Client: The target is an ABC transporter substrate-binding protein from Gammaproteobacteria, possibly just one domain of it: SDLLLMTTLIDPRHMLVLGPNCLFQEVLDEYGIVNAWQGETNFWGSTAVSIDRLAMYKEADVICFDHGNSTDMNALMATPLWQAMPFVRAGRFHR

My starting antibody Fv is: VH: EVQLQQSGAELVRPGALVKLSCKASGFTITDYVIHWVKQRPEQGLELIGWIIPRRGKTIYDPKFQDKASITADTSSNTAYLQLSSLTSEDTAVYYCARQGLFYLDYWGQGTTLTVSS VL: DIKMTQSPSSMSASLGESVTITCKASRDINLVLSWYQQKPWKSPKTLIYYAKSLADGVPSRFSGSGSGQDYSLTISSLESDDTATYYCLQFQDELPTFGSGTKLELK

Here is the predicted structure of the unmutated complex.
Amino acid sequence: SDLLLMTTLIDPRHMLVLGPNCLFQEVLDEYGIVNAWQGETNFWGSTAVSIDRLAMYKEADVICFDHGNSTDMNALMATPLWQAMPFVRAGRFHR
Amino acid sequence: EVQLQQSGAELVRPGALVKLSCKASGFTITDYVIHWVKQRPEQGLELIGWIIPRRGKTIYDPKFQDKASITADTSSNTAYLQLSSLTSEDTAVYYCARQGLFYLDYWGQGTTLTVSS
Amino acid sequence: DIKMTQSPSSMSASLGESVTITCKASRDINLVLSWYQQKPWKSPKTLIYYAKSLADGVPSRFSGSGSGQDYSLTISSLESDDTATYYCLQFQDELPTFGSGTKLELK
């Protein structure tokens, strides 16, 4: 099964991550897609994490949902930190 | 277009029972969480509770546990709020709202309930 | 339950000024907080989600900030259309809770 980390940008230094207990996981299960998040979440299946913690995801595909103005996301994607992320260098990041 | 269309205003007597509806269009309620919110005249917003129709799960604020019953009919794409043993304290506008990614993204227009002796 | 303490309860301000409304949570809510604007006799409208992200169509003079237990909504360059009551809402636990509201009037 493919490993997927679902995210959305909160601010220049934080992402919201959706874990396996979120409502959307039922759709992913139909496609054999495994949720990559293994940590704790709130009741609704989310947690905020610092961007630097994403570096540990070397084999997962990463999706970022865009919910509005992408200026902050464009700025983040231009940083050396983002460009050095294992999933970015491996071509596994999806807008 | 996503819409939540609520039933019309109600004028009822104390002790009665009323069932308010919230019909969804532009999305299927089994894919979302539907919240019910109370607002008394000149007062703030307070959550009554919510339903996850796909899971058949409801949760209520303890102060509404014995007052409110939230249900959904997936065949009609409609959520319901039933209020029992009505008193003047139940006079309020009642909203339904859809939960998006951890916030309420669409709201119904509200239903005004007046409990008058 | 997570209690949201919102302040001030009401305020007046002049056109073009900047105001800040605060919400304090009784526990860490890890940025899962949203802000709503409600005009008289209208349904609430989403302004900010995830503490800092603007909803579609919301002017950039609205901004959110905060972390942990402490969150703020700032409205800069106030316009008469900003006369409304503002609420925060946390989605950290199974029972989301609103702040008590802040009524903003323009002089």

How does it sit?

Consultant: Every structure and binding effect here is computed, and none is measured. Numbering runs sequentially along each chain; H: and L: mark the heavy and light chains, and unprefixed residues are the target's.

Trp44, on a target loop, nestles among H:Val33, H:Trp50, H:Gln99, H:Phe102, L:Phe91 and L:Pro96. Light-chain loops cover the strand residues Thr8, Ile10, Leu16 and Ala48, while H:Leu101 and L:Tyr49 meet His67. Salt bridges join H:Arg54 to Glu26 and L:Lys52 to Asp11. This design is our first template, the running best on which edits are made.

Client: What does H:L101M/L:L31Y/L:A55E do?

Consultant: Predicted affinity increases, and this becomes the template. In CDR-L1, L:Leu31 packs only against Ile10; tyrosine also reaches Ala48 and His14, hydrogen-bonding to the latter. H:Met101 trades Phe24 and His67 for Leu18, and L:Glu55 makes no lasting contact. The ring's broader coverage is a plausible cause, though the trial cannot separate the edits.

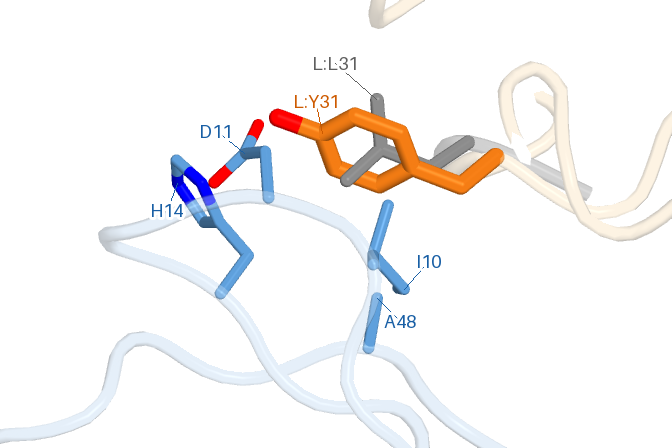
L:L31Y is shown near Ile10, Asp11, His14 and Ala48, with the old side chain gray, the new one orange and target residues blue. These views use one predicted model apiece and draw its polar contacts as dashes; a bond that most other predictions lack is treated as absent in the text.

Client: And L:Y31R/L:K52L?

Consultant: They decrease predicted affinity, so the template stays. L:Arg31 forms a salt bridge with Asp11 but abandons Ile10, His14 and Ala48. L:Leu52 still touches Asp11, without lysine's charge. The salt bridge has effectively changed hands, and the lost ring packing may be the net cost.

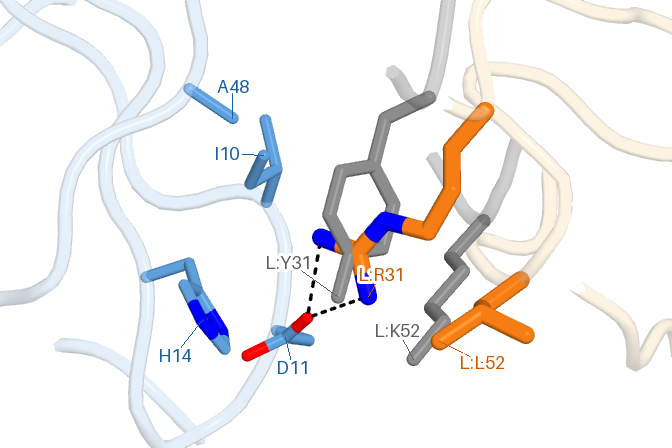
L:Y31R/L:K52L is shown with Ile10, Asp11, His14 and Ala48.

Client: What about L:N30D/L:Y31F?

Consultant: Predicted affinity is about the same, and neither edit is kept. L:Asp30 preserves asparagine's hydrogen bonds to Thr47 and the Ala48 backbone. L:Phe31 covers the same residues as tyrosine without the bond to His14, suggesting that the ring matters more than its hydroxyl.

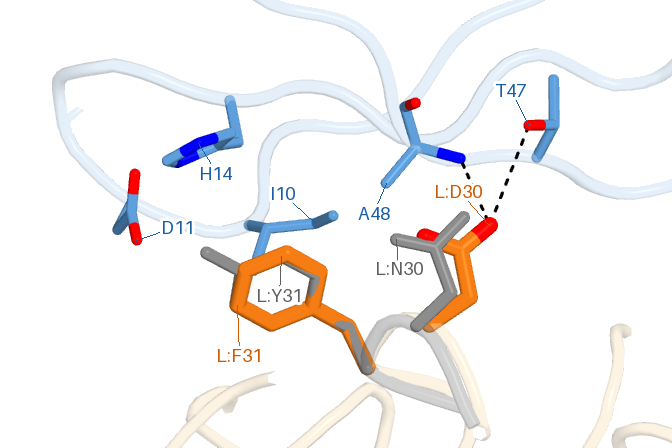
L:Y31F/L:N30D is shown with Ile10, Asp11, His14, Thr47 and Ala48.

Client: How does H:I52L/L:Y50D/L:L54F fare?

Consultant: Predicted affinity holds steady, as does the template. In CDR-L2, L:Asp50 keeps tyrosine's contact with Leu16 but loses Thr8. H:Leu52 and L:Phe54, like the residues they replace, only graze the target. Packing against Glu26 and Ala48 also loosens elsewhere; the contacts don't explain why these losses are tolerated.

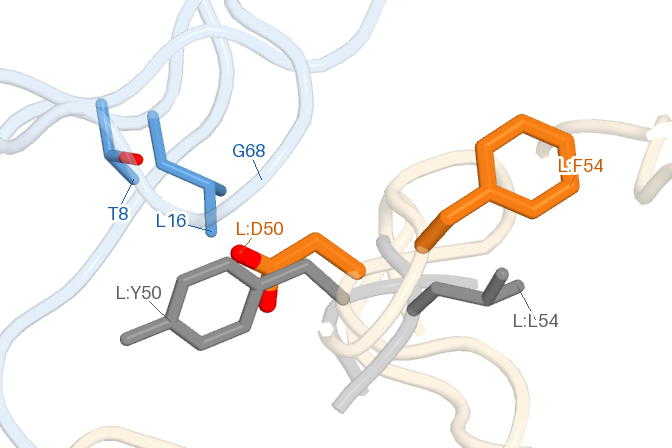
L:Y50D/L:L54F is shown with Thr8, Leu16 and Gly68.

Client: What happens with H:K57Q/H:G100Y?

Consultant: Predicted affinity increases, and both edits enter the template. Glycine at H:100, in CDR-H3, has no side chain to offer, whereas tyrosine packs against His67. Position H:57 only brushes Phe43 either way. H:Ile52 gains Leu23, while H:Phe102 loses Leu16 and L:Gln92 loses a backbone bond to Phe43. I suspect the new ring helps, since aromatics pack well against histidine.

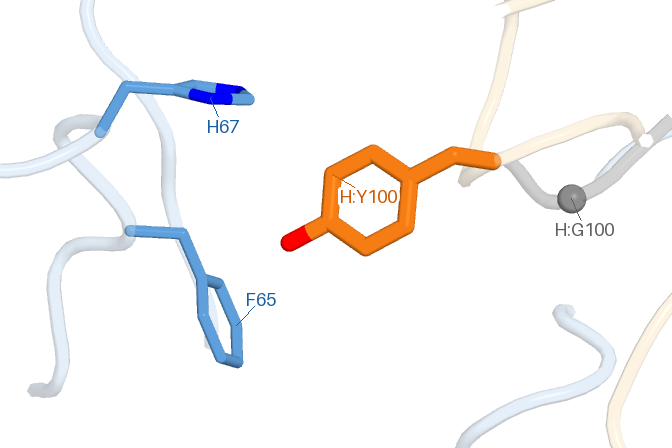
H:G100Y is shown with Phe65 and His67.

Client: Suppose we make H:F102L/L:Y50H.

Consultant: There is no clear change in predicted affinity, so the template stands. H:Phe102 lies against Leu18, Trp44, Gly45 and Ser46; leucine retains Trp44 and Ser46 and picks up Leu16. L:His50 keeps Leu16 but loses Thr8. A smaller hydrophobic side chain seems adequate at H:102.

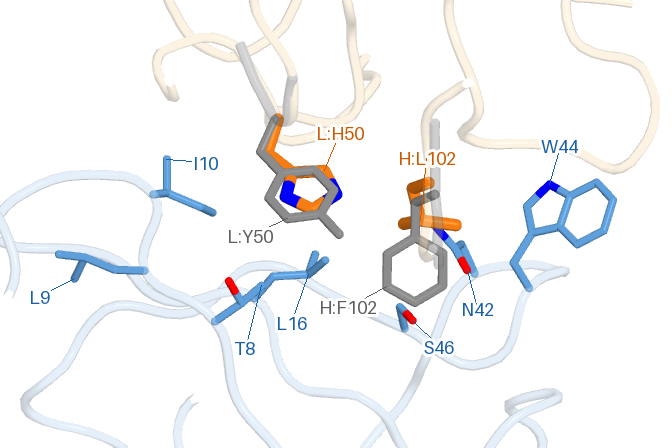
H:F102L/L:Y50H is shown with Thr8, Leu9, Ile10, Leu16, Asn42, Trp44 and Ser46.

Client: And H:M101Q/L:S53R?

Consultant: This pair increases predicted affinity and is carried forward. L:Ser53 hydrogen-bonds to the Leu9 backbone. Arginine keeps that bond, adds one to the Asn69 backbone and packs along Leu9 and Ile10, linking a target strand to a loop. H:Gln101 retains Leu18 but gives up methionine's contact with Phe65. Arginine's reach is the likelier explanation, although neither edit appears alone.

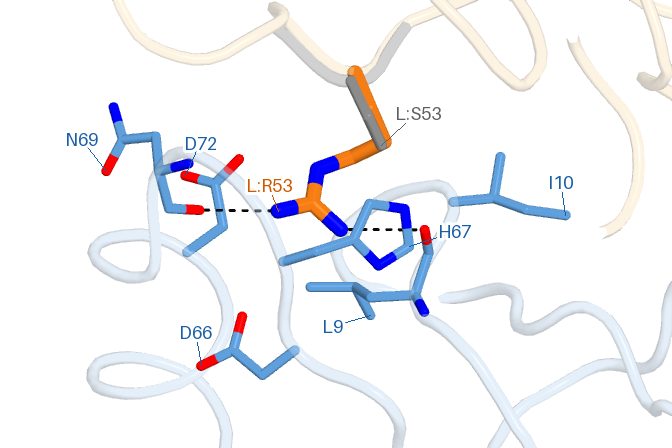
L:S53R is shown with Leu9, Ile10, Asp66, His67, Asn69 and Asp72.

Client: What comes of H:Y100D/H:Y103W?

Consultant: Predicted affinity decreases, and both are dropped. H:Asp100 hardly reaches His67. H:Trp103 now packs there, where tyrosine merely brushed it, but contacts with Leu18, Leu23 and Gly45 fade. Moving the aromatic contact along CDR-H3 apparently does not replace the original arrangement.

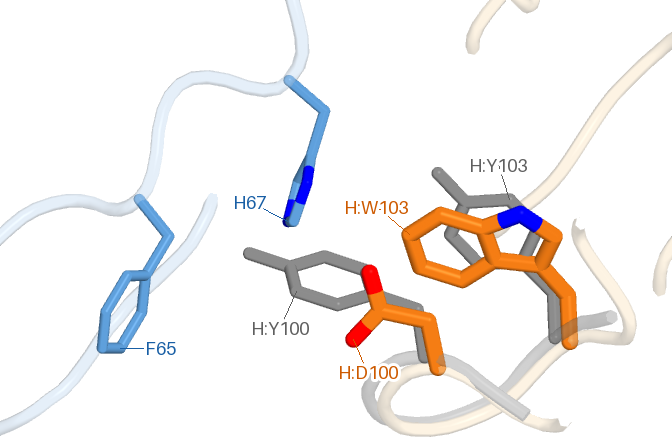
H:Y100D/H:Y103W is shown with Phe65 and His67.

Client: How about H:Y100N/L:Y31P?

Consultant: The result is a decrease in predicted affinity, leaving the template as it is. H:Asn100 makes only glancing contact with His67. L:Pro31 touches Ile10 and Leu16 but leaves His14 and Ala48. Two rings disappear together, so either loss could be responsible.

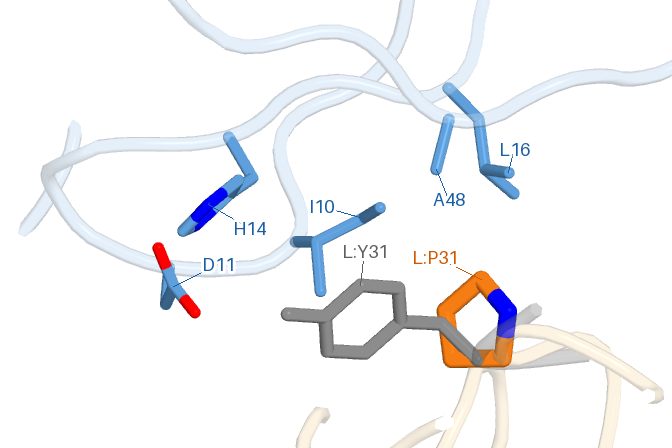
L:Y31P is shown with Ile10, Asp11, His14, Leu16 and Ala48.

Client: What of H:Y32T/L:D93N?

Consultant: Predicted affinity is essentially unchanged, and we keep the template. Position H:32 just skims Leu23 before and after. In CDR-L3, position L:93 bonds to Trp44 through its own backbone, which probably explains why removing the side chain's charge matters little.

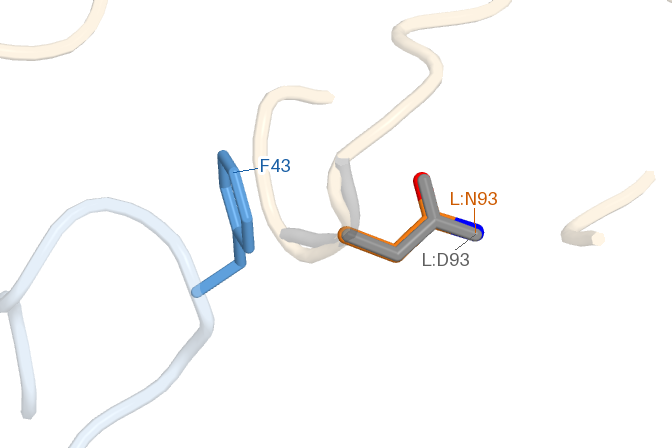
L:D93N is shown with Phe43.

Client: And if we make H:F102S/L:Y31H?

Consultant: Predicted affinity decreases, so neither is adopted. H:Ser102 hydrogen-bonds to Ser46 but surrenders phenylalanine's packing, including Leu18 and Trp44. L:His31 keeps Ile10 and Ala48 without His14. Elsewhere, L:Arg53 gains a salt bridge to Asp66 and H:Tyr100 slips off His67. The new polar bonds seem a poor exchange for hydrophobic coverage.

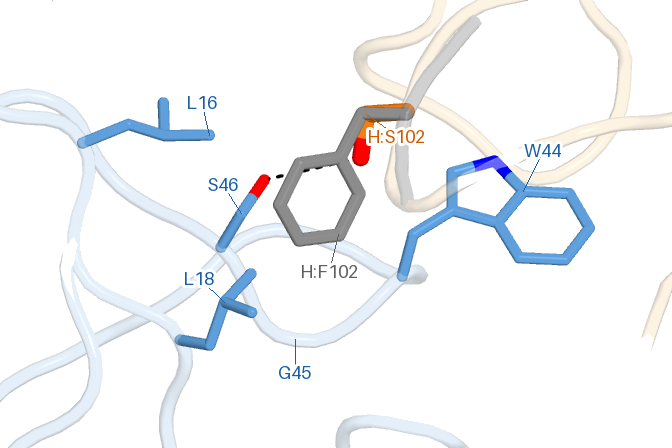
H:F102S is shown with Leu16, Leu18, Trp44, Gly45 and Ser46.

Client: Where does L:Y49H/L:E94Q leave us?

Consultant: At about the same predicted affinity, with the same template. L:His49, in the framework, packs against His67 as tyrosine does, and L:Gln94 rests on Phe43 as glutamate does. New contacts appear elsewhere, including a salt bridge from L:Arg53 to Asp72, without an evident benefit.

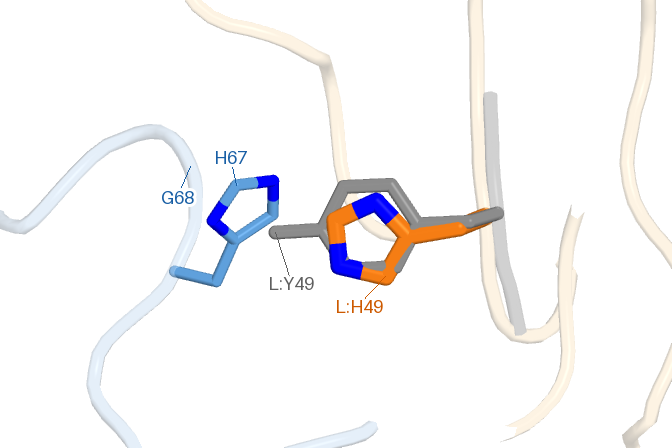
L:Y49H is shown with His67 and Gly68.

Client: What does H:Y103G/L:Y31K do?

Consultant: Predicted affinity decreases sharply, and the pair is set aside. L:Lys31 leaves Ile10, His14 and Ala48 and scarcely meets Asp11. Glycine at H:103 removes only a faint contact with His67, yet H:Gln101 and H:Phe102 both lose Leu18. H:Tyr103 may therefore support the loop's shape, though the lost light-chain ring could account for much of the drop.

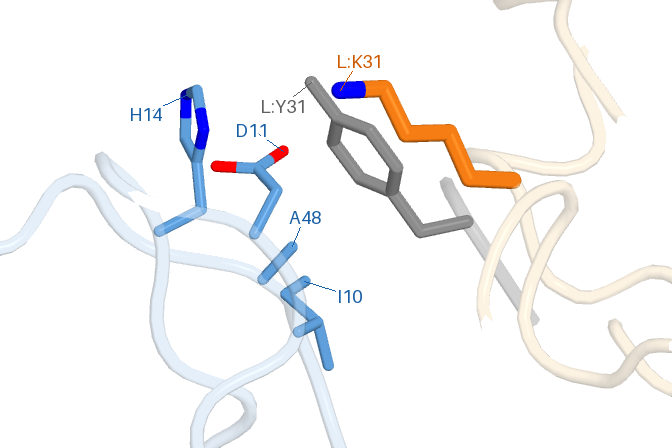
L:Y31K is shown with Ile10, Asp11, His14 and Ala48.

Client: How does H:D31N/H:Y100F compare?

Consultant: It comes out level in predicted affinity and is not retained. H:Asn31 brushes Leu23, as aspartate does, and also Val27. H:Phe100 packs against His67 like tyrosine. Alongside the aspartate and asparagine trials at H:100, this suggests that the ring is useful and the hydroxyl optional.

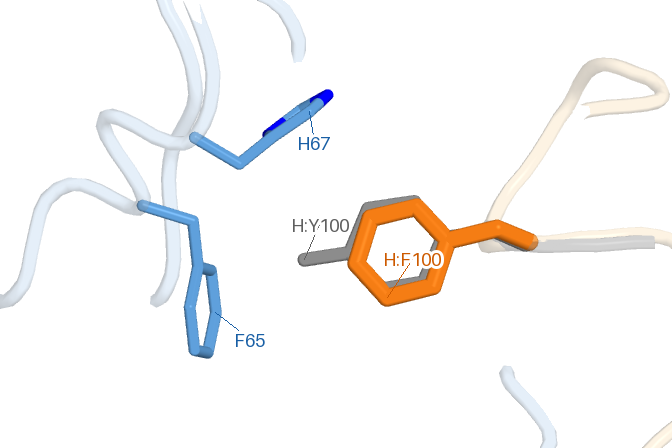
H:Y100F is shown with Phe65 and His67.

Client: And H:R54Y/H:Y103D?

Consultant: They bring a large decrease in predicted affinity, so the template stays. In CDR-H2, H:Tyr54 packs against and hydrogen-bonds to Glu26 but cannot reproduce arginine's salt bridge, which in this template goes to Glu30. H:Asp103 still only grazes His67, while packing on Leu18, Gly45 and Trp44 thins elsewhere. Lost charge pairing with the acidic helix and a disturbed CDR-H3 are both plausible causes.

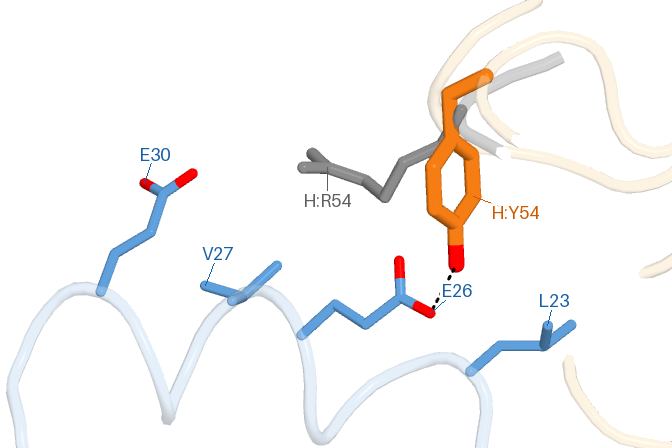
H:R54Y is shown with Leu23, Glu26, Val27 and Glu30.

Client: What about H:Q101I/L:Y31I?

Consultant: Predicted affinity decreases steeply, and both are discarded. H:Ile101 keeps Leu18 and adds Phe65, while L:Ile31 keeps Ile10 but swaps His14 and Ala48 for Leu16. The Glu30 salt bridge, L:Tyr49's packing on His67 and L:Arg53's bond to Asn69 all vanish. These branched side chains may shift the fit, so hydrophobicity alone seems insufficient.

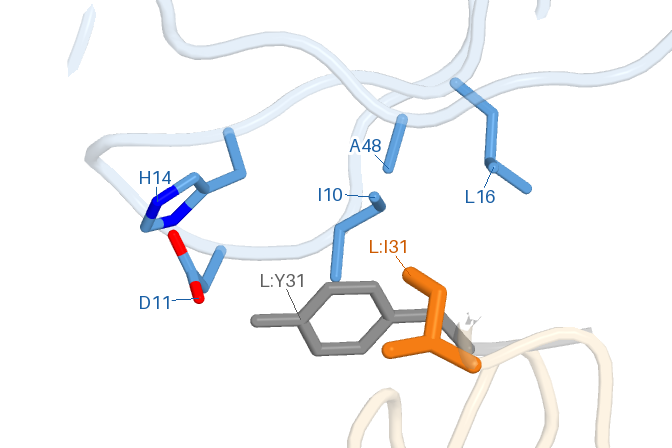
L:Y31I is shown with Ile10, Asp11, His14, Leu16 and Ala48.

Client: Which design is best overall?

Consultant: The template carrying H:K57Q/H:G100Y/H:L101Q/L:L31Y/L:S53R/L:A55E relative to the start. Its predicted affinity is far higher, and its interface is modelled with confidence: VH: EVQLQQSGAELVRPGALVKLSCKASGFTITDYVIHWVKQRPEQGLELIGWIIPRRGQTIYDPKFQDKASITADTSSNTAYLQLSSLTSEDTAVYYCARQYQFYLDYWGQGTTLTVSS VL: DIKMTQSPSSMSASLGESVTITCKASRDINYVLSWYQQKPWKSPKTLIYYAKRLEDGVPSRFSGSGSGQDYSLTISSLESDDTATYYCLQFQDELPTFGSGTKLELK

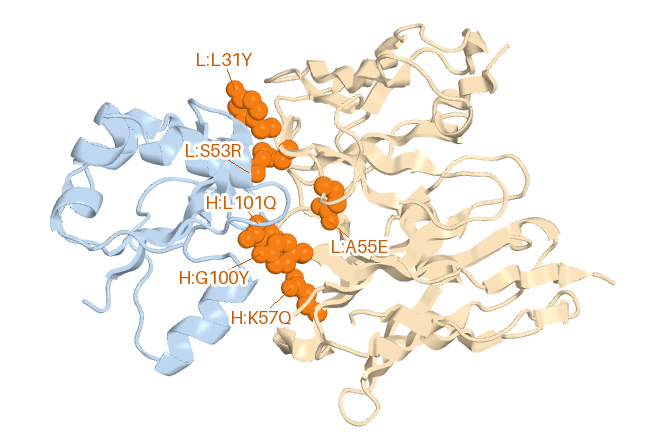
The whole final complex is shown with the target pale blue, the binder pale orange and side chains that differ from the start as orange spheres.

Client: So what does this target want from a binder?

Consultant: The predictions favor keeping Trp44 enclosed, with H:Trp50, L:Phe91 and a hydrophobic H:102, either phenylalanine or leucine. They favor tyrosine or phenylalanine at L:31 across Ile10, His14 and Ala48, and at H:100 against His67. The best design also uses L:Arg53 to reach the Leu9 and Asn69 backbones, and H:Arg54, H:Arg55 and L:Lys52 to meet Glu30, Glu26 and Asp11.

They disfavor replacing the L:31 ring with charged or aliphatic residues or histidine, placing small polar residues at H:100 or H:102, and removing H:Tyr103 or H:Arg54. Because the edits come in combinations, each of these preferences remains an inference.